# Designing a nanobody against a UPF0033 domain protein

A lysine stands amid the hydrophobic side chains of a helix in the target, a UPF0033 domain-containing protein from unclassified Planctomycetota. The starting nanobody covers this helix and the neighbouring loop and strand.

Target sequence: MDVVRVDLRGVPCPLNLVKAKLAIEKIPVGDILEIDLDGGEPIRNLPVSLGRQGQEILETTKHENHFSLKVRRRL

Starting nanobody: QVQLVESGGGLVQPGGSLRLSCAASGFKLSDADMNWYRQVPGQGLEWVTSILAKGMTFYADSVKGRFTVSRDNPKSTVSLQMNSLKPEDTGVYYCMAEPDIFSSDKHWGQGTQVTVSS

This is the structural model for those sequences.
Amino acid sequence: MDVVRVDLRGVPCPLNLVKAKLAIEKIPVGDILEIDLDGGEPIRNLPVSLGRQGQEILETTKHENHFSLKVRRRL
Amino acid sequence: QVQLVESGGGLVQPGGSLRLSCAASGFKLSDADMNWYRQVPGQGLEWVTSILAKGMTFYADSVKGRFTVSRDNPKSTVSLQMNSLKPEDTGVYYCMAEPDIFSSDKHWGQGTQVTVSS
Repeated sequence: MDVVRVDLRGVPCPLNLVKAKLAIEKIPVGDILEIDLDGGEPIRNLPVSLGRQGQEILETTKHENHFSLKVRRRL
Repeated sequence: QVQLVESGGGLVQPGGSLRLSCAASGFKLSDADMNWYRQVPGQGLEWVTSILAKGMTFYADSVKGRFTVSRDNPKSTVSLQMNSLKPEDTGVYYCMAEPDIFSSDKHWGQGTQVTVSS
């Protein structure tokens, strides 16, 4: 069970959602993707959109200057 | 060994046009997501546009309808056509490459100055 990271800081909506979906498709089902995000609209919207797609949102972590999101691929 | 060299900047009057180029080497351009950012004086780095490896394009609201990004994979170049330029478009424009979706390293060019002034 490996954690793969993708950095989407500086990437606004909707490009960040497209990139997150593409990254999730490249990891095995059951594996975890950790996504770095800006605050505001990205951290507000991306967890909702991925959850709506059926992926498992594990946690959101606030760091000093950004957020990270852990998502387990379910589909 | 990744190299990005931007060109095509200059001084232009409001309403004018410029075409920027980004010459890429050291990686397979057709696999890469390519991006344009700009540094506006007194402000941080601002995303302008992206063209994904699969050809999808995205634009900041401030440039939609005025700027067009394109790629020429055989020539290893990415271009940014900038029309209807405004003084607020003034800044240093950087090309940035992401050779694969999981790359933690973002590769930047040296930048090219765009100045929109009367």

All structures and binding outcomes here are computed from models of the complex, not measured. Numbering runs sequentially along each chain, without an antibody scheme. Each round mutates the working design, meaning the best nanobody so far.

## Round 1: F102->M

In the binder's CDR3, F102 rests against target V4, A23 and K26. With methionine there, predicted affinity is lower, and the mutation is dropped. The variant has no reliable modelled pose, but a flexible chain may fill this patch between strand and helix less well than a ring.

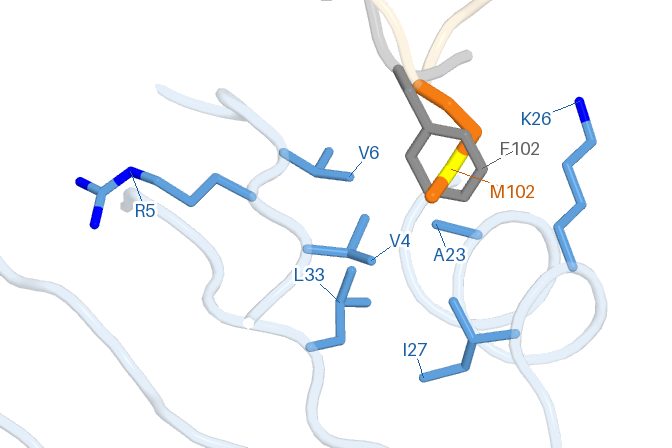
F102->M near target V4, A23 and K26, with the old side chain gray, the new one orange and target residues blue. The close-ups each come from a single predicted structure, whose polar contacts are dashed; a bond that most other predictions lack is treated as absent in the text.

## Round 2: M56->I + I101->W

Binder M56 in CDR2 grazes target V18, while I101 in CDR3 lies against target L22, A23 and K26. The pair lowers predicted affinity and is set aside. The binder's placement is uncertain, and neither mutation can be blamed alone.

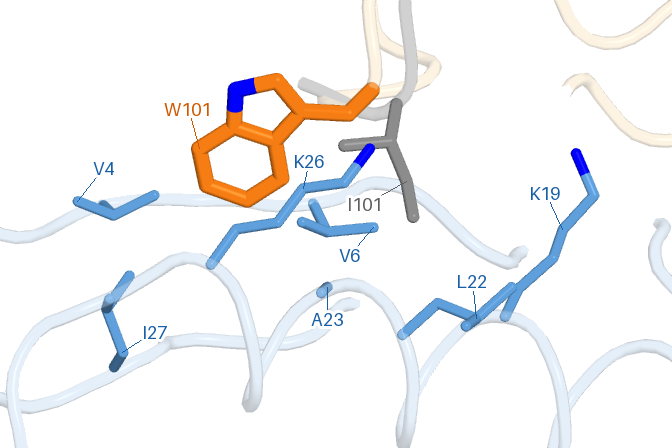
I101->W beside target L22, A23 and K26.

## Round 3: L52->V

The binder's L52, in CDR2, touches target L15. Predicted affinity is lower with valine, so leucine stays. No dependable pose emerges, though the shorter side chain plausibly falls short of the helix.

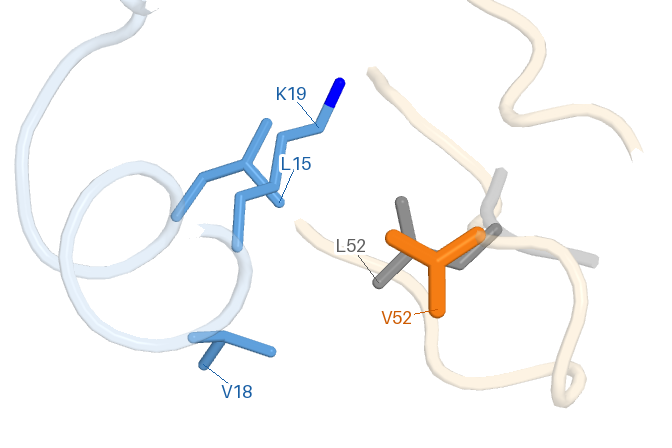
L52->V with target L15, V18 and K19.

## Round 4: F58->M + E98->D + F102->Y

Binder F58 in CDR2 covers target L15 and V18, E98 in CDR3 forms a salt bridge with target K19, and F102 meets target V4, A23 and K26. Together the mutations give lower predicted affinity and are discarded. Each preserves some of the old chemistry, and the model is too uncertain to locate the cost.

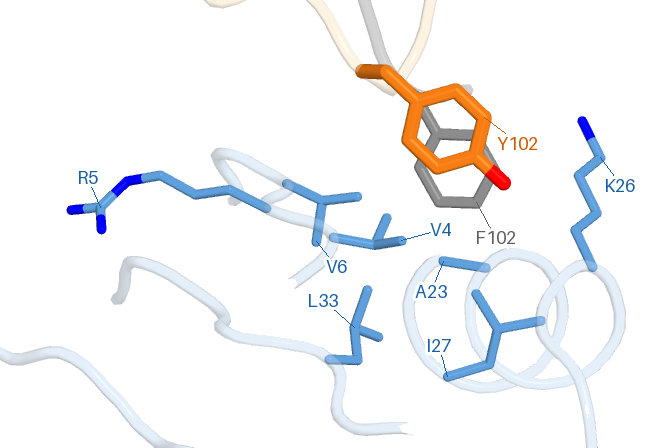
F102->Y near target V4, A23 and K26.

## Round 5: E98->Y + F102->M + K106->H

Binder E98 pairs with target K19, and F102 occupies the patch around target A23. K106, also in CDR3, leans on target D7 and hydrogen-bonds to the backbone of target R9. Predicted affinity is much lower, and the starting design stands. No trustworthy contacts are available, but disturbing the polar interactions may add to the cost of F102->M seen earlier.

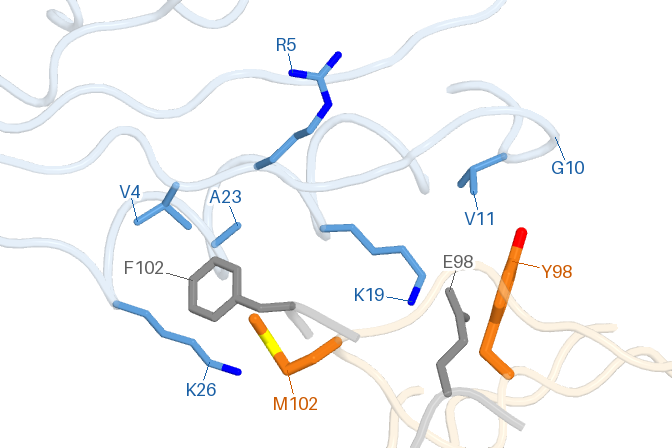
F102->M and E98->Y with target V4, K19, A23 and K26.

## Round 6: D33->H + L52->I + I101->R

In CDR1, binder D33 makes a salt bridge with target K19. L52 touches target L15, and I101 meets target L22, A23 and K26. This variant has far lower predicted affinity and is rejected. Its pose is unresolved, but removing an acid and adding an arginine near the target's lysines probably worsens the charge match.

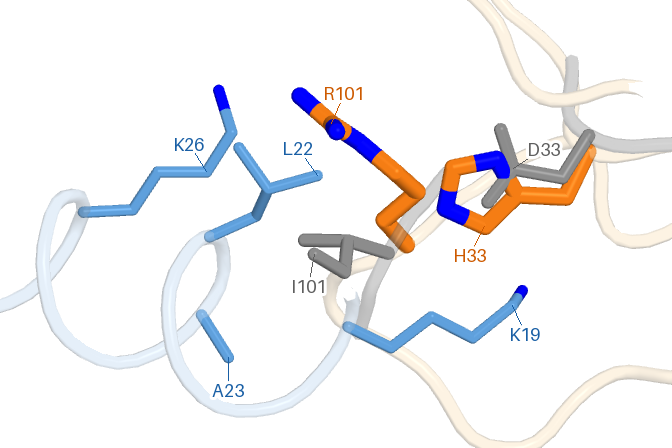
I101->R and D33->H laid onto the earlier design's pose, near target K19, L22 and K26.

## Round 7: L52->D + F58->L + F102->Y

Binder L52 and F58 share target L15, with F58 also reaching target V18, while F102 sits against target V4, A23 and K26. Predicted affinity comes out much lower, and nothing is kept. Without a reliable pose, one suspect is the cost of burying aspartate against a hydrophobic surface.

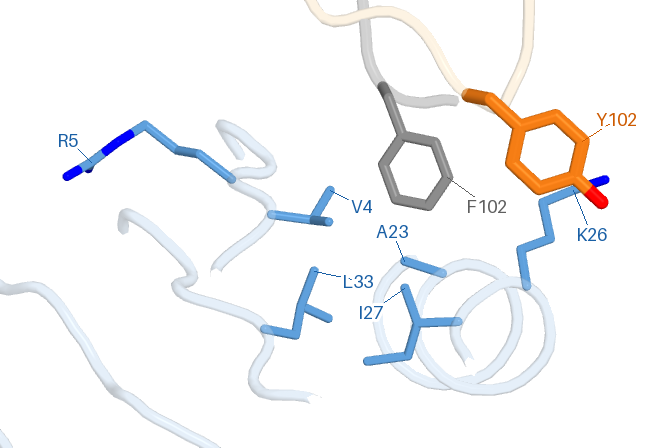
F102->Y superimposed on the earlier design's pose, beside target V4, A23 and K26.

## Round 8: F58->V + K106->R

Binder F58 contacts target L15 and V18, and K106 contacts target D7 and R9. Predicted affinity is about the same, so the working design does not change.

V58 keeps the ring's partners, and R106 hydrogen-bonds to the backbone of target D7 and R9. Binder W47 gains target P14 and binder S50 gains target L15, while I101 loses target L22. These shifts appear to balance.

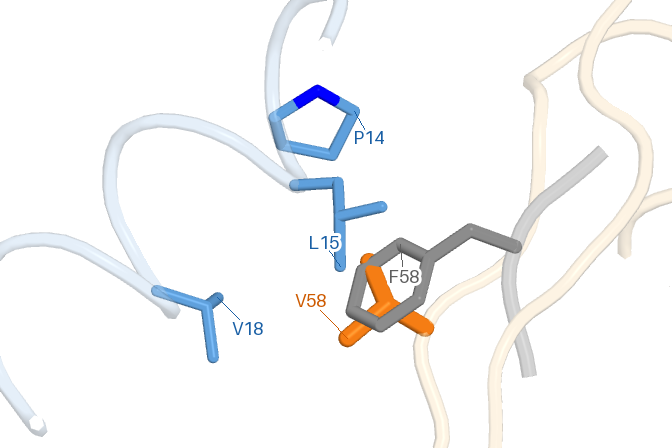
F58->V with target P14, L15 and V18.

## Round 9: E98->Q

Binder E98, which forms a salt bridge with target K19, becomes its neutral amide. Predicted affinity is essentially unchanged, and E98 stays. Q98 only brushes target D7 and K19, suggesting that this bridge adds little overall, perhaps because binder D33 already pairs with the lysine.

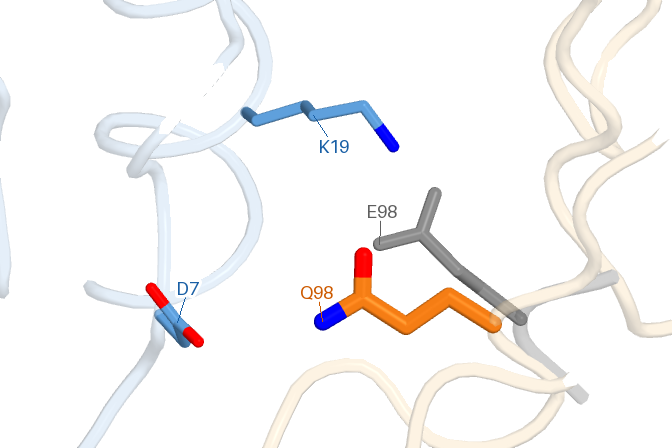
E98->Q near target D7 and K19.

## Round 10: K54->E + F58->V + K106->R

Binder K54 in CDR2 has no consistent target contact. F58 covers target L15 and V18, and K106 meets target D7 and R9. Predicted affinity is higher, and this variant becomes the working design.

E54 lies against target L22 and forms a salt bridge with target K26. The contact changes of round 8 recur, and binder I101 also trades target K26 for V6. Only K54->E separates the two rounds, so the gain probably comes from presenting an acid to the target's lysine.

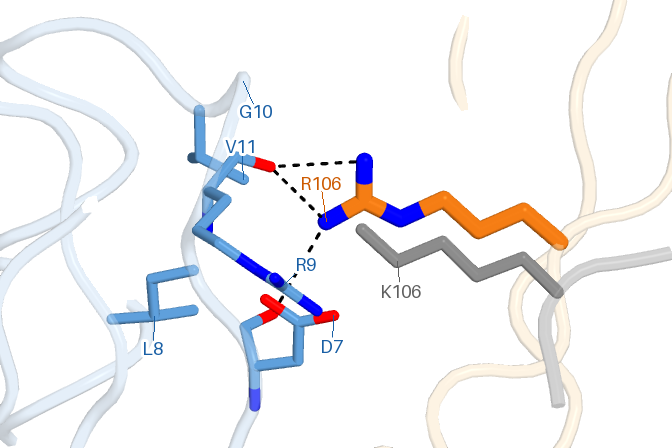
K106->R alongside target D7, L8, R9 and G10.

## Round 11: S50->T + L52->M + E54->V

In CDR2, binder S50 touches target L15, L52 skims the helix, and E54 engages target L22 and K26. The result is lower predicted affinity, and the set is dropped. T50 holds target L15 and M52 settles against target V18, K19 and L22, but V54 cannot form a salt bridge and I101 loses target V6. The missing charge pair may outweigh the added packing.

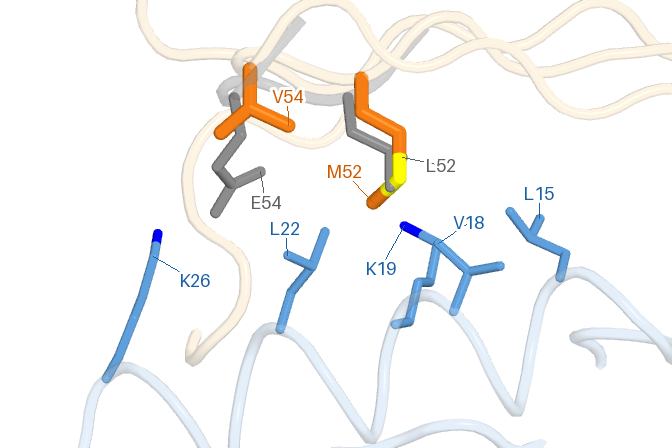
L52->M and E54->V with target V18, K19, L22 and K26.

## Round 12: S50->L + L52->W + M56->K

Binder S50 meets target L15, L52 lightly touches the helix, and M56 now rests on target V18. Predicted affinity is far lower, leaving the working design as it is. The variant cannot be placed with confidence. Crowding, or a charge against hydrophobic residues, could be responsible.

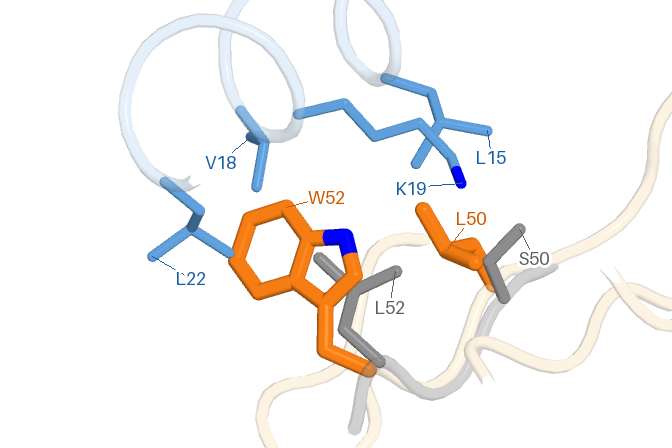
L52->W and S50->L laid onto the earlier design's pose, by target L15, V18, K19 and L22.

## Round 13: M56->I

Binder M56 lies against target V18. Isoleucine gives higher predicted affinity and is carried forward. I56 contacts target L22 instead, where a stiffer, branched side chain may fit with less loss of freedom. The same mutation was part of the unsuccessful pair in round 2, so a combination's result need not apply to each member.

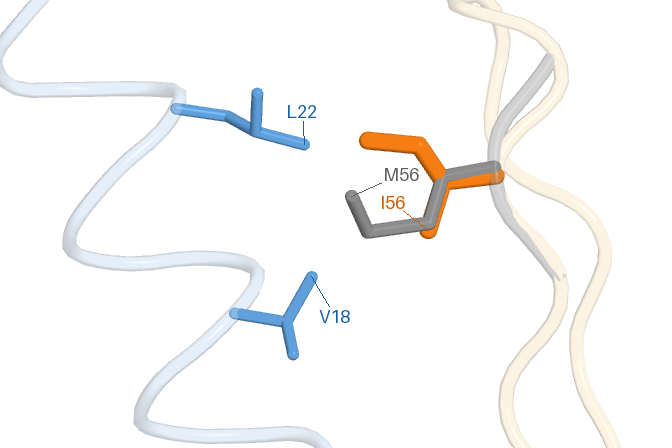
M56->I beside target V18 and L22.

## Round 14: D33->S + E54->S + V58->L

Binder D33 and E54 pair with target K19 and K26 respectively, and V58 covers target L15 and V18. Much lower predicted affinity rules this variant out. L58 keeps its partners, but neither serine holds a target contact, and I56 loses target L22. Loss of the salt bridges is the likeliest cause.

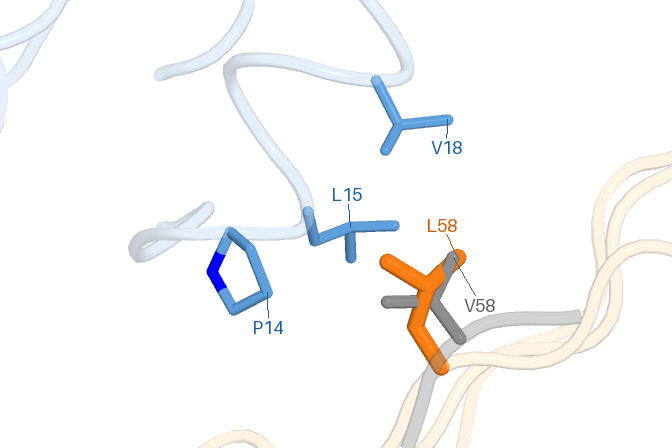
V58->L with target P14, L15 and V18.

## Round 15: D33->H + E54->Q + F102->M

Binder D33 and E54 bridge to the target's lysines, while F102 touches target V4, A23 and K26. Predicted affinity is far lower, and none of the mutations is retained. H33 and Q54 still touch target K19 and L22 respectively, but without salt bridges. M102 loses target V4, while L52 gains target V18. Packing seems unable to replace charge pairing, though F102->M may share the blame.

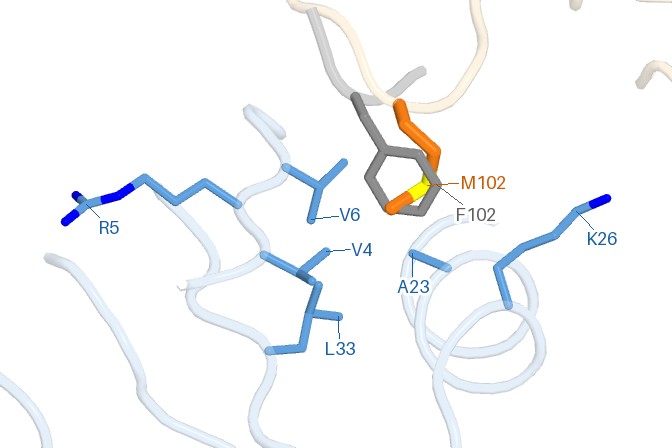
F102->M near target V4, A23 and K26.

## Round 16: S50->T + I101->S + F102->I

Binder S50 touches target L15. I101 and F102 cover target A23 and K26, with F102 extending to target V4. The mutations leave predicted affinity much lower and are discarded. T50 keeps its contact, but S101 only grazes target K26, I102 has no lasting partner, and E54 loses target L22. This part of CDR3 appears to need hydrophobic bulk.

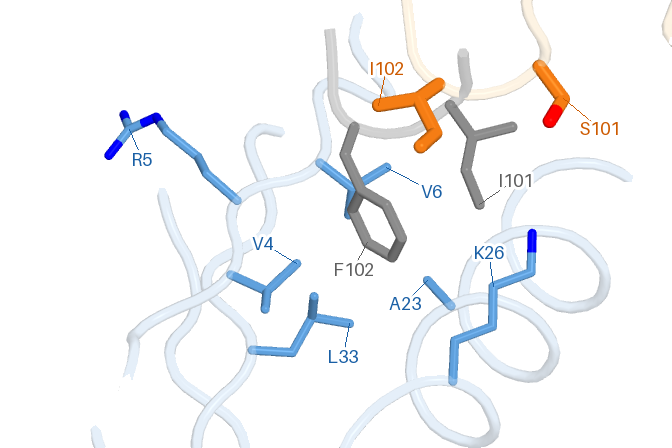
F102->I and I101->S with target V4, A23 and K26.

## Round 17: S50->R + I56->L + F102->L

Binder S50 sits against target L15, I56 against target L22, and F102 against target V4, A23 and K26. Predicted affinity is far lower, so the working design stands. The pose is uncertain, but arginine may be too large and too charged for the space beside target L15.

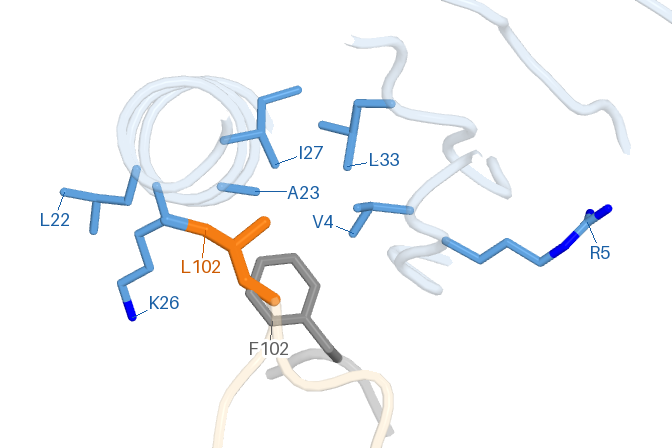
F102->L beside target V4, A23 and K26.

## Round 18: N35->D + E98->T

Binder N35 in CDR1 makes only glancing contact with target L15, and E98 pairs with target K19. Predicted affinity is higher, and both mutations join the working design. D35 takes over the salt bridge to target K19, which T98 scarcely reaches. Position 35 may be a better place for the acid, consistent with round 9, although neither mutation is tested alone.

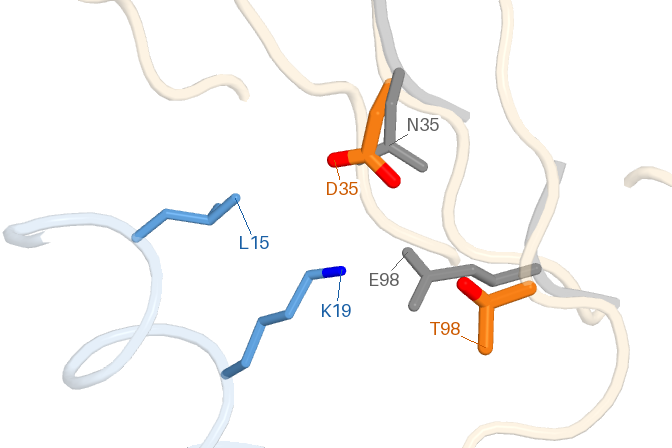
N35->D and E98->T with target L15 and K19.

## Round 19: D100->S + I101->W + D105->E

In CDR3, binder D100 and D105 have no stable target contacts, while I101 touches target A23 and K26. The combination has higher predicted affinity and is adopted.

W101 spans target V4, A23 and K26, while S100 and E105 find no steady partner. D35 loses its bridge to target K19, E54 loses target L22, and F102 loses target V4. The broad indole ring may outweigh these losses, but its effect is not isolated. I101->W also appeared in round 2, so its value may depend on the surrounding sequence.

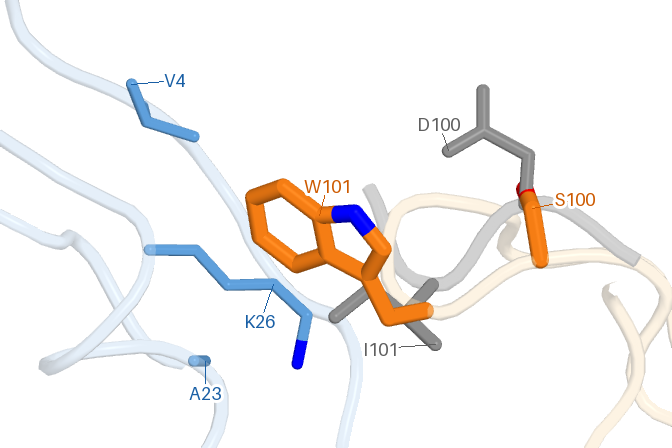
I101->W and D100->S near target V4, A23 and K26.

## The final design

The round 19 variant is the best overall, with much higher predicted affinity than the start and a confidently modelled interface. It carries N35->D + K54->E + M56->I + F58->V + E98->T + D100->S + I101->W + D105->E + K106->R.

Final sequence: QVQLVESGGGLVQPGGSLRLSCAASGFKLSDADMDWYRQVPGQGLEWVTSILAEGITVYADSVKGRFTVSRDNPKSTVSLQMNSLKPEDTGVYYCMATPSWFSSERHWGQGTQVTVSS

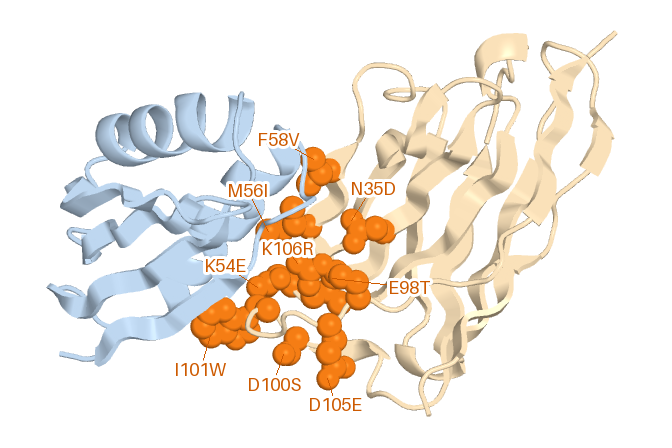
The final complex, with the target pale blue, the binder pale orange and side chains that differ from the start as orange spheres.

## What this target wants from a binder

The predictions favor acids facing the helix's lysines, with binder D33 at target K19 and binder E54 at target K26. They also favor compact side chains along its hydrophobic face: binder S50 at target L15, V58 at target L15 and V18, and I56 at target L22.

The patch formed by target V4, A23 and K26 suits a large hydrophobic residue, here binder W101. Neighbouring F102 is worth keeping, since every variant replacing it has lower predicted affinity. In the binder's framework, W47 covers target P12, P14 and L15, and Y37 hydrogen-bonds to the backbone of target G10, though neither is tested by mutation. Binder S104 and R106 supply hydrogen bonds to target D7.

The predictions argue against neutralizing binder positions 33 and 54, shortening L52 or shrinking positions 101 and 102. They also disfavor large or positively charged additions to CDR2 where it meets the helix. Most of these warnings come from combined mutations, so they are less certain for any single position.